The target is an IraD/Gp25-like domain-containing protein from Pseudomonadota: MPASVGINRQVGRPLTGWEHVEQSIAVILTTPIGSRVMRREFGSEVPALIDRPMTNRVILAVYAATANALRRWEPRFRLTRCQLQQASLTGELSIALFGTYYPSGHLGDFTPDRSEMTSVVSLGRAA

The starting design is an 87-residue minibinder: DREIEEEFKGAKEVEVGNIALIITPDGDAYLYAHDEKGNHALLLIPDYAKKSVEEVAKIIAAFAKYVREGKVYEVKSADELLNVPLN

In silico complex, binder last:
């Protein structure tokens, strides 16, 4: 019944674009604003903020910088919640990101592909 | 400290006690909270500009309740908070 036969004529299935969006998110959050010669506004304030002691005020700033940077630079991902995490033994900081994936968001098409997607980005070691 | 330099268009932040509202330049709104145990969370308020003042107030109150109860990590959307009893 399901005429999946027509689907069998399709070229091999490409990998989803989600892996590319995850890479983009990681690049955005780990690139200090001003560090790229050809695109000085690109990146986020996050790298500069995590060099400071992780007080509640700094943590708030990290969250605001994350929301701002992703909203500006990755239209295929709409952040809905996130959680900054720190490993107790090493002090390694990471941020867990939860949100909606729009495979064609870069083209202005905000039809979501999946409900909630997650990505974890390593931010390095806080002092 | 909230003045914007040329590299950063800062979100506006309104902080009351252990809860803050973050509004990005594009009009997205997020709730932030921390507790005395060092836990913290950020949660989007979907369609913030279209919500009534009453709806936003309910979301904030329920968010604060869930932070105190340690349940905030169970929430996937702030719209779920509209259904939380506030007693």
């Amino acid at each position: 019944m399901p005429a999946s036969v027509g689907i069998n004529r399709q070229v091999g299935r490409p990998l989803t674009g989600w892996e590319h969006v995850e890479q983009s998110i990681a690049v955005i959050l780990t690139t200090p604003i001003g560090s790229r010669v050809m695109r000085r506004e690109f990146g986020s304030e996050v790298p500069a903020l995590i060099d400071r002691p992780m007080t509640n005020r700094v943590i708030l700033a990290v969250y605001a910088a994350t929301a701002n940077a992703l909203r500006r630079w990755e239209p295929r991902f709409r952040l809905t919640r996130c959680q900054l995490q720190q490993a107790s033994l090493t002090g390694e900081l990471s941020i867990a990101l939860f949100g909606t994936y729009y495979p064609s968001g870069h083209l202005g098409d905000f039809t979501p592909d999946r409900s909630e997607m997650t990505s974890v980005v390593s931010l390095g070691r806080a002092a | 400290d909230r003045e914007i330099e040329e590299e950063f268009k800062g979100a506006k932040e309104v902080e009351v006690g252990n809860i803050a509202l973050i509004i990005t330049p594009d009009g997205d709104a997020y709730l932030y909270a921390h507790d005395e145990k060092g836990n913290h969370a950020l949660l989007l308020i979907p369609d913030y500009a279209k919500k009534s003042v009453e709806e936003v107030a309910k979301i904030i109150a329920a968010f604060a309740k869930y932070v105190r109860e340690g349940k905030v990590y169970e929430v996937k959307s702030a719209d779920e908070l509209l259904n939380v009893p506030l007693n």

The site on the target has two parts. A helical face displays Leu60, Tyr63 and several alanines, bordered by Arg57, Asn68 and Arg71. Beside it, a strand running from Arg78 to Leu84 pairs with the binder's fourth strand.

All structures and binding outcomes here come from computation, not measurement. Each design is compared with the parent sequence, the best one so far, and replacements are always in the binder.

## Design 1: positions 40 and 73

Changing histidine 40 to valine and tyrosine 73 to asparagine makes predicted binding far weaker. In the parent, His40 on the fourth strand rests against target Ile59, Tyr63 and Leu84 and hydrogen bonds to Tyr63, while the binder's Tyr73 only grazes the site. The variant cannot be placed reliably. Valine's shorter, nonpolar side chain is a plausible cause, though the two replacements are not separated.

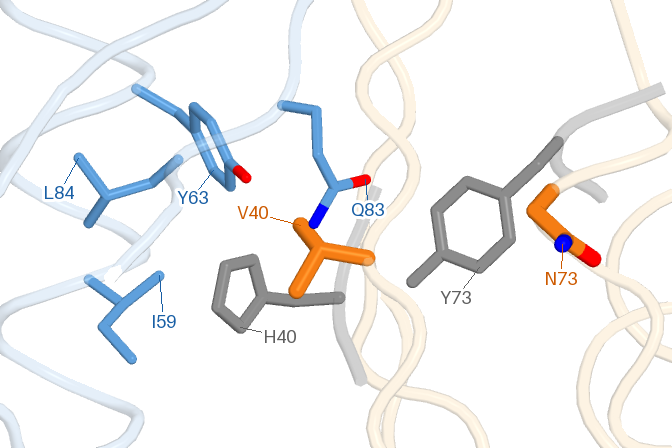
Histidine 40 to valine and tyrosine 73 to asparagine, laid onto the earlier pose, with old side chains gray, new ones orange, and target Ile59, Tyr63, Gln83 and Leu84 blue. Throughout, dashed lines are the polar contacts of just the one model drawn; only those that persist from model to model count as bonds in the text.

## Design 2: positions 7 and 73

With glutamate 7 to alanine and tyrosine 73 to aspartate, predicted affinity rises sharply. Glu7, in the first helix, has no stable contact, whereas Ala7 fits against target Ala61 and Ala65 and its backbone hydrogen bonds to target Asn68. In a binder loop, Asp73 gains a backbone hydrogen bond to target Gln83.

Binder Asp1 and Glu3 also form salt bridges with target Arg52, although Phe8, Ala20 and Ile22 each give up a contact. The small alanine may let the helix settle closer, but the credit belongs to the pair. Both are carried forward.

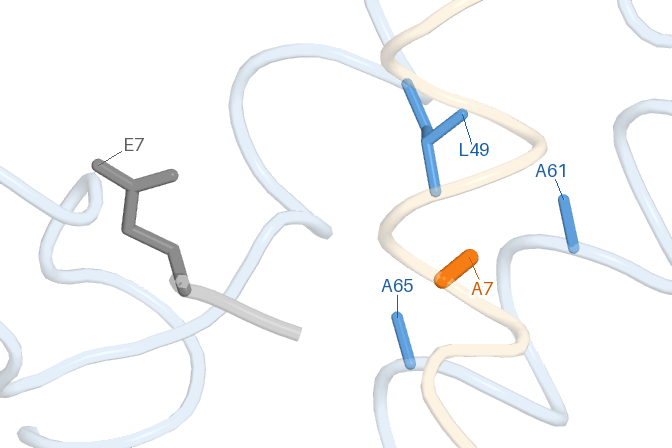
Glutamate 7 to alanine near target Leu49, Ala61 and Ala65, with the old binder laid onto the new pose.

## Design 3: positions 32 and 75

This design changes tyrosine 32 to arginine and valine 75 to isoleucine, and ranks far worse. Tyr32, on the third strand, covers target Leu60 and Tyr63 and hydrogen bonds to the backbone of target Asn56. Loop residue Val75 just brushes target Arg81. No dependable complex emerges, perhaps because arginine brings a charge to a hydrophobic patch suited to a ring.

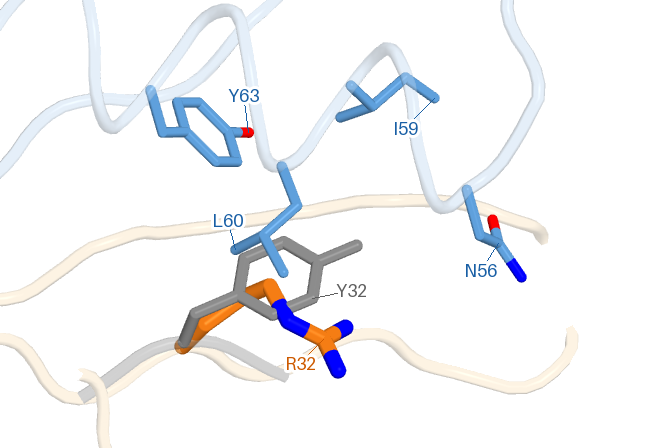
Tyrosine 32 to arginine, with target Asn56, Ile59, Leu60 and Tyr63.

## Design 4: positions 42 and 73

Predicted affinity falls steeply with leucine 42 to proline and aspartate 73 to histidine. Binder Leu42 touches target Tyr63 and pairs backbone to backbone with target Cys82. Proline lacks an amide hydrogen and fits strands poorly, so it probably disrupts this pairing. The variant's placement is too uncertain to tell what becomes of the bond from position 73 to target Gln83.

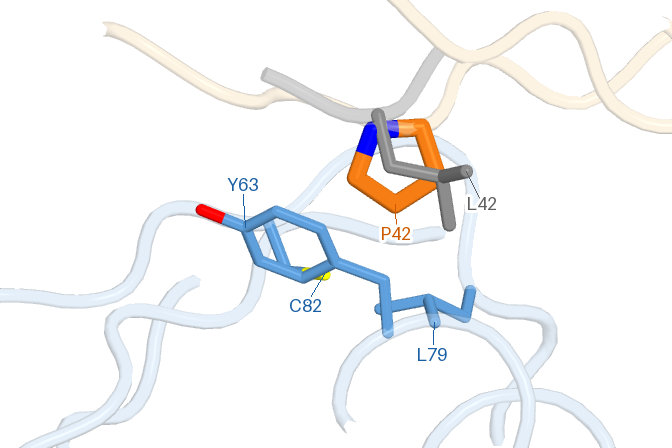
Leucine 42 to proline, with target Tyr63, Leu79 and Cys82.

## Design 5: positions 6 and 73

Glutamate 6 to lysine, together with aspartate 73 to glutamine, weakens predicted binding. Helix residue Glu6 lies near the like charge of target Glu45, so lysine might be expected to help, yet it touches Glu45 without forming a salt bridge. Binder Gln73 contacts target Gln83 but loses the backbone hydrogen bond, and binder Glu3 leaves target Ala48. These losses may outweigh any relief of repulsion.

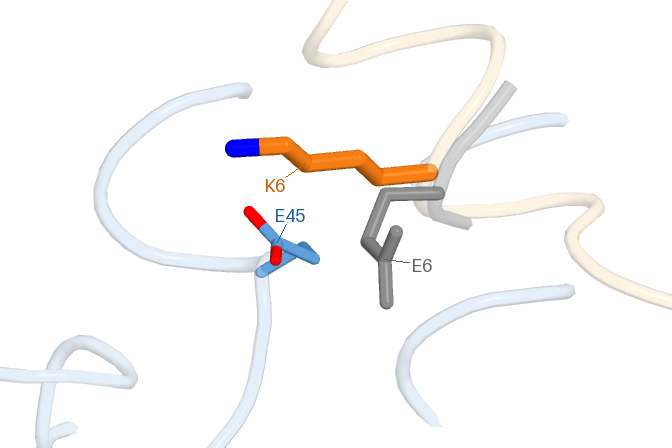
Glutamate 6 to lysine beside target Glu45.

## Design 6: positions 8 and 73

Changing phenylalanine 8 to aspartate and aspartate 73 to asparagine gives a design that ranks worse. From the first helix, Phe8 spreads over target Arg57, Leu60, Ala61 and Ala64, while Asp8 only skims target Asn68. A short, charged side chain is probably a poor substitute on this largely nonpolar surface. Asn73 keeps no lasting contact, and both salt bridges to target Arg52 disappear.

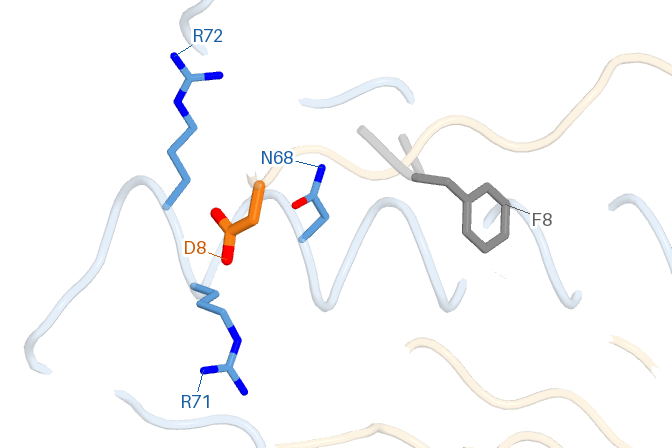
Phenylalanine 8 to aspartate near target Asn68, Arg71 and Arg72, with the old binder laid onto the new pose.

## Design 7: positions 40 and 44

Predicted binding is much weaker after histidine 40 to alanine and leucine 44 to histidine. In the parent's fourth strand, Leu44 contacts target Thr80 and pairs with its backbone, while His40 reaches target Ile59, Tyr63 and Leu84. The variant has no trustworthy bound structure. As in design 1, shrinking His40 is a likely contributor, but a second replacement again clouds the answer.

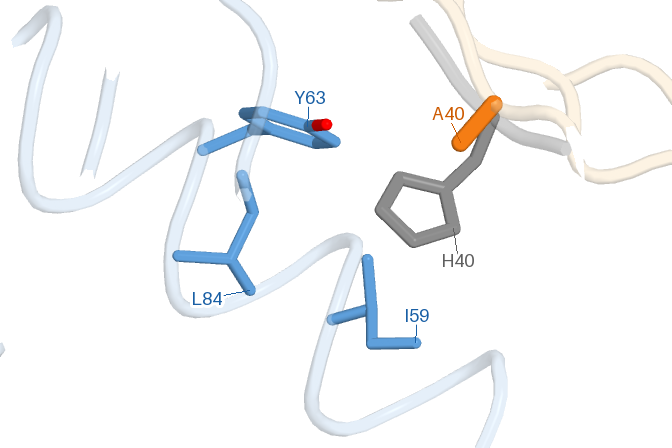
Histidine 40 to alanine, laid onto the earlier pose, with target Ile59, Tyr63 and Leu84.

## Design 8: positions 15 and 43

With glutamate 15 to aspartate and leucine 43 to isoleucine, predicted affinity falls. Glu15, on the first strand, forms a salt bridge with target Arg57 that Asp15 does not keep. Either residue at position 43 leans on target Arg81. The likelier cause is therefore reach, since aspartate has the same charge but is one carbon shorter.

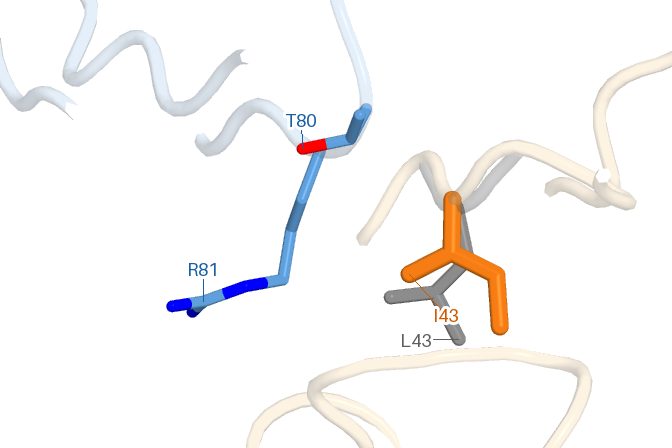
Leucine 43 to isoleucine, with target Thr80 and Arg81.

## Design 9: position 13

Glutamate 13 to valine leaves predicted affinity about the same. This first-strand position loses its salt bridge with target Arg57, and valine finds no steady partner, though binder Ala20 regains target Leu60. That salt bridge appears dispensable, and the parent sequence stays.

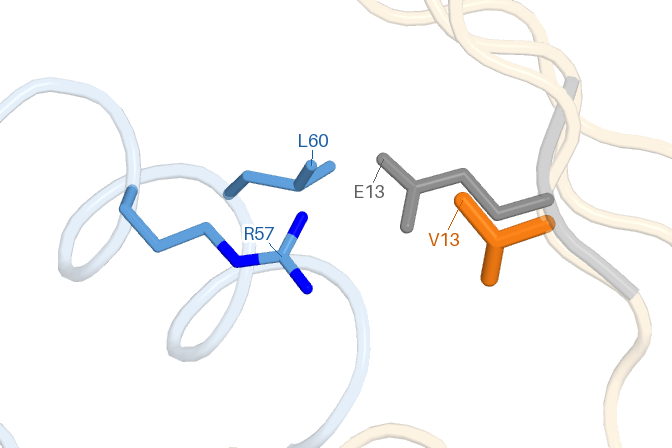
Glutamate 13 to valine, with target Arg57 and Leu60.

## Design 10: positions 8 and 42

The design combining phenylalanine 8 to histidine and leucine 42 to valine ranks worse. Of the four target residues under Phe8, His8 retains only Ala64. Val42 preserves the contact with target Tyr63 and the pairing with target Cys82. This points to the smaller, more polar ring at position 8, although contacts also shift elsewhere.

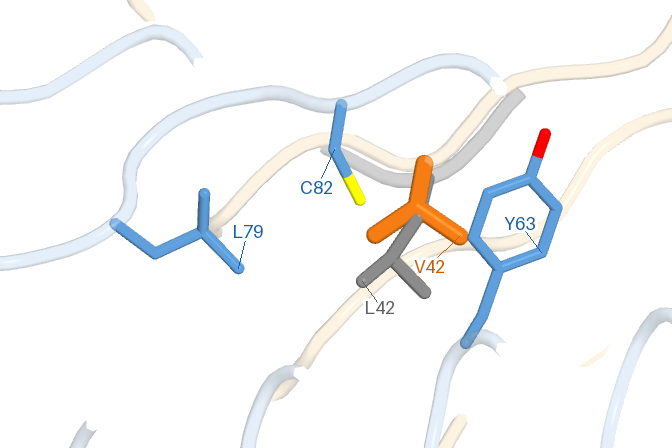
Leucine 42 to valine, with target Tyr63, Leu79 and Cys82.

## Design 11: positions 4 and 13

Predicted binding is stronger with isoleucine 4 to leucine and glutamate 13 to leucine. In the helix, Ile4 sits against target Arg52, Arg57 and Ala61, which Leu4 meets only lightly. Leu13 trades the salt bridge with target Arg57 for hydrophobic contact with target Leu60, apparently spanning a gap that the shorter valine does not. Both replacements enter the parent sequence.

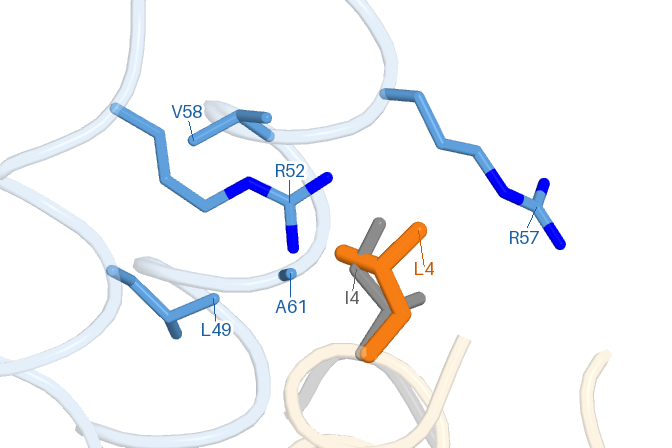
Isoleucine 4 to leucine among target Leu49, Arg52, Arg57, Val58 and Ala61.

## Design 12: positions 22 and 34

Isoleucine 22 to phenylalanine and histidine 34 to arginine make little difference to predicted binding. On the second strand, Phe22 keeps target Ala64 but exchanges target Leu60 for Asn68. Arg34 hydrogen bonds to target Asn56 just as His34 does. The new contacts seem roughly equivalent to the old, and neither replacement is kept.

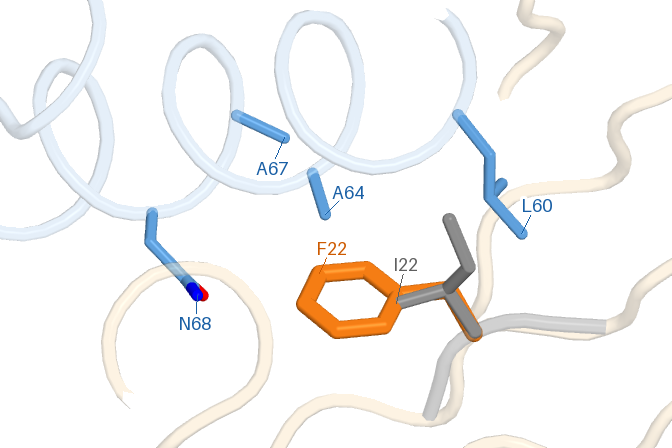
Isoleucine 22 to phenylalanine, with target Leu60, Ala64, Ala67 and Asn68.

## Design 13: position 4

Reverting leucine 4 to isoleucine gives a design that ranks about level with the parent. Ile4 restores firmer contact with target Arg52 and Ala61, while binder Ile22 slips off target Leu60. Because either isomer serves, the gain in design 11 most likely comes from Leu13. The parent sequence keeps Leu4.

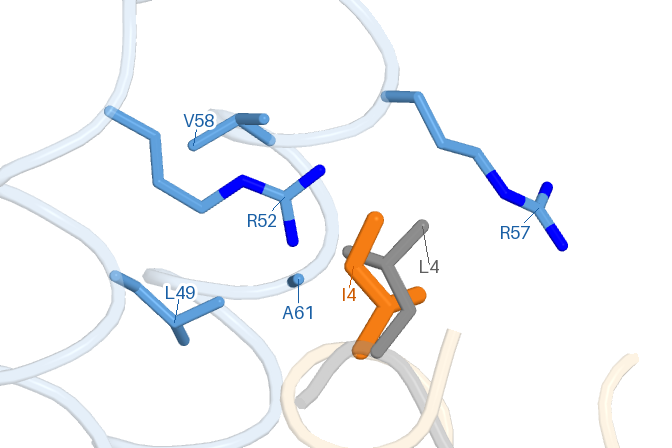
Leucine 4 to isoleucine among target Leu49, Arg52, Arg57, Val58 and Ala61.

## Design 14: positions 41 and 76

Predicted affinity holds roughly steady with alanine 41 to glycine and lysine 76 to asparagine. Position 41 makes only glancing contact with target Tyr63 and Cys82 in either form. In the binder loop, Asn76 hydrogen bonds to target Arg81, where Lys76 simply lies against it. These small exchanges are not carried forward.

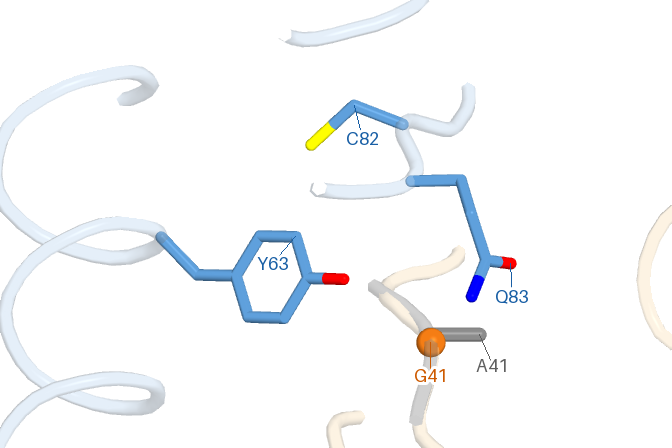
Alanine 41 to glycine, with target Tyr63, Cys82 and Gln83.

## Design 15: position 9

After lysine 9 to arginine, predicted binding is essentially unchanged. Loop residue Lys9 hardly reaches target Asn68, and Arg9 lies near the like charge of target Arg72. Any repulsion seems to cost little, perhaps because water screens it. Lysine stays in the parent sequence.

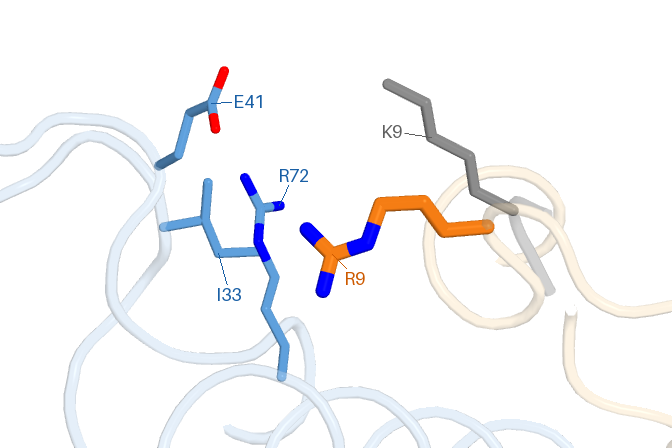
Lysine 9 to arginine, with target Ile33, Glu41 and Arg72.

## Design 16: position 24

With threonine 24 to tyrosine, predicted affinity rises greatly. Thr24, on the second strand, has no consistent contact. Tyr24 lies against target Asn68 and Arg71 and hydrogen bonds to Asn68. A long ring with a polar tip seems well suited to this polar border of the site. Several contacts with target Arg81 and Gln83 also rearrange. As the only replacement, Tyr24 earns the credit, and it joins the parent sequence.

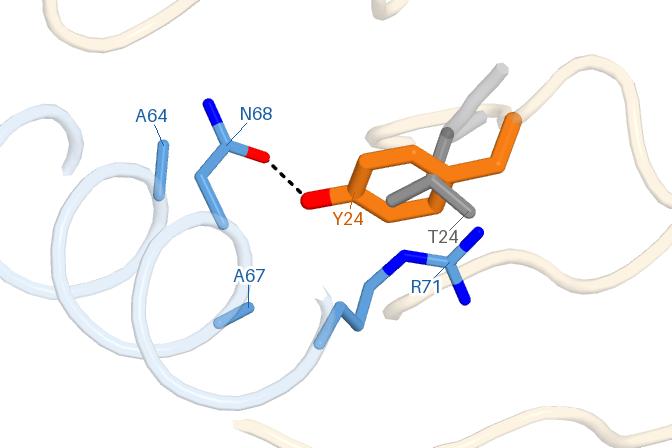
Threonine 24 to tyrosine, with target Ala64, Ala67, Asn68 and Arg71.

## Design 17: positions 13 and 28

Leucine 13 to phenylalanine plus aspartate 28 to methionine yields weaker predicted binding. Phe13 meets target Ala64 in place of Leu60. On the third strand, Met28 still touches target Arg78 but cannot form aspartate's salt bridge. Two backbone hydrogen bonds to target Asn68 also vanish. Either replacement could be responsible.

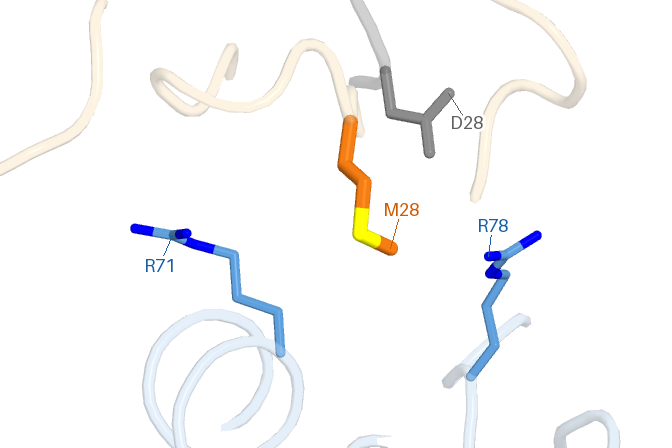
Aspartate 28 to methionine, with target Arg71 and Arg78.

## Design 18: positions 1 and 41

Changing aspartate 1 to glutamate and alanine 41 to leucine makes the design rank worse. Glu1 preserves the salt bridge with target Arg52. Leu41 adds target Arg81 to alanine's contact with Gln83, but binder Val72 loses both of those partners, and binder Val75 loses its backbone hydrogen bond to Arg81. The bulkier leucine may be crowding out the binder's own loop.

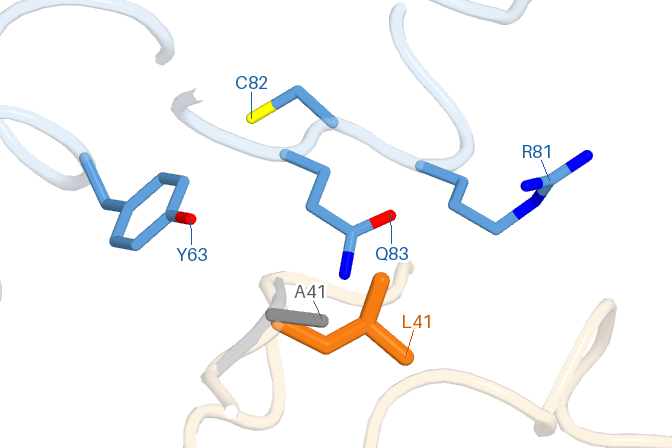
Alanine 41 to leucine, with target Tyr63, Arg81, Cys82 and Gln83.

## What the target wants

Design 16 ranks best overall and far better than the start, carrying Leu4, Ala7, Leu13, Tyr24 and Asp73: DRELEEAFKGAKLVEVGNIALIIYPDGDAYLYAHDEKGNHALLLIPDYAKKSVEEVAKIIAAFAKYVREGKVDEVKSADELLNVPLN

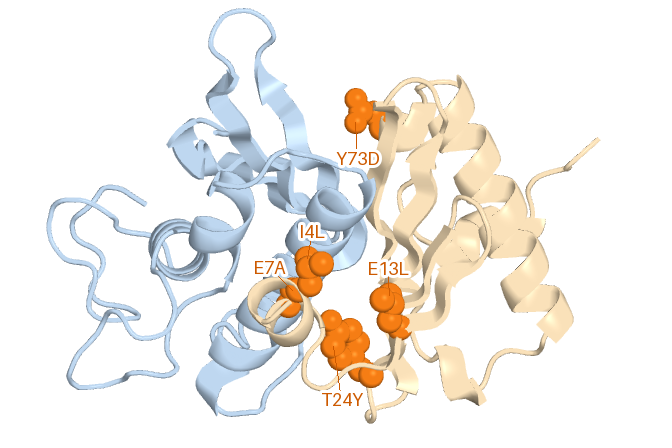
The whole final complex, with the target pale blue, the binder pale orange and side chains that differ from the start as orange spheres.

The predictions favor nonpolar cover over target Leu60, Ala61, Tyr63 and Ala64, supplied by binder Phe8, Leu13, Ile22 and Tyr32. A small alanine suits position 7, though its benefit is seen only together with Asp73. Along the target's strand, they favor backbone pairing through binder positions 42 and 44, with His40 against target Tyr63 and Tyr30 against target Leu79.

Around this core, the clearest single gain is tyrosine at position 24, reaching target Asn68 and Arg71. Acidic binder residues complement the target's arginines: Asp1 and Glu3 meet Arg52, Glu15 meets Arg57, Asp26 meets Arg71, Asp28 meets Arg78 and Asp73 meets Arg81.

What to avoid is inferred from paired replacements, so it is less certain. The predictions disfavor proline in the pairing strand, polar or charged substitutes for Phe8, arginine at 32, small residues at 40, added bulk at 41, a shorter acid at 15 and loss of the charge at 28.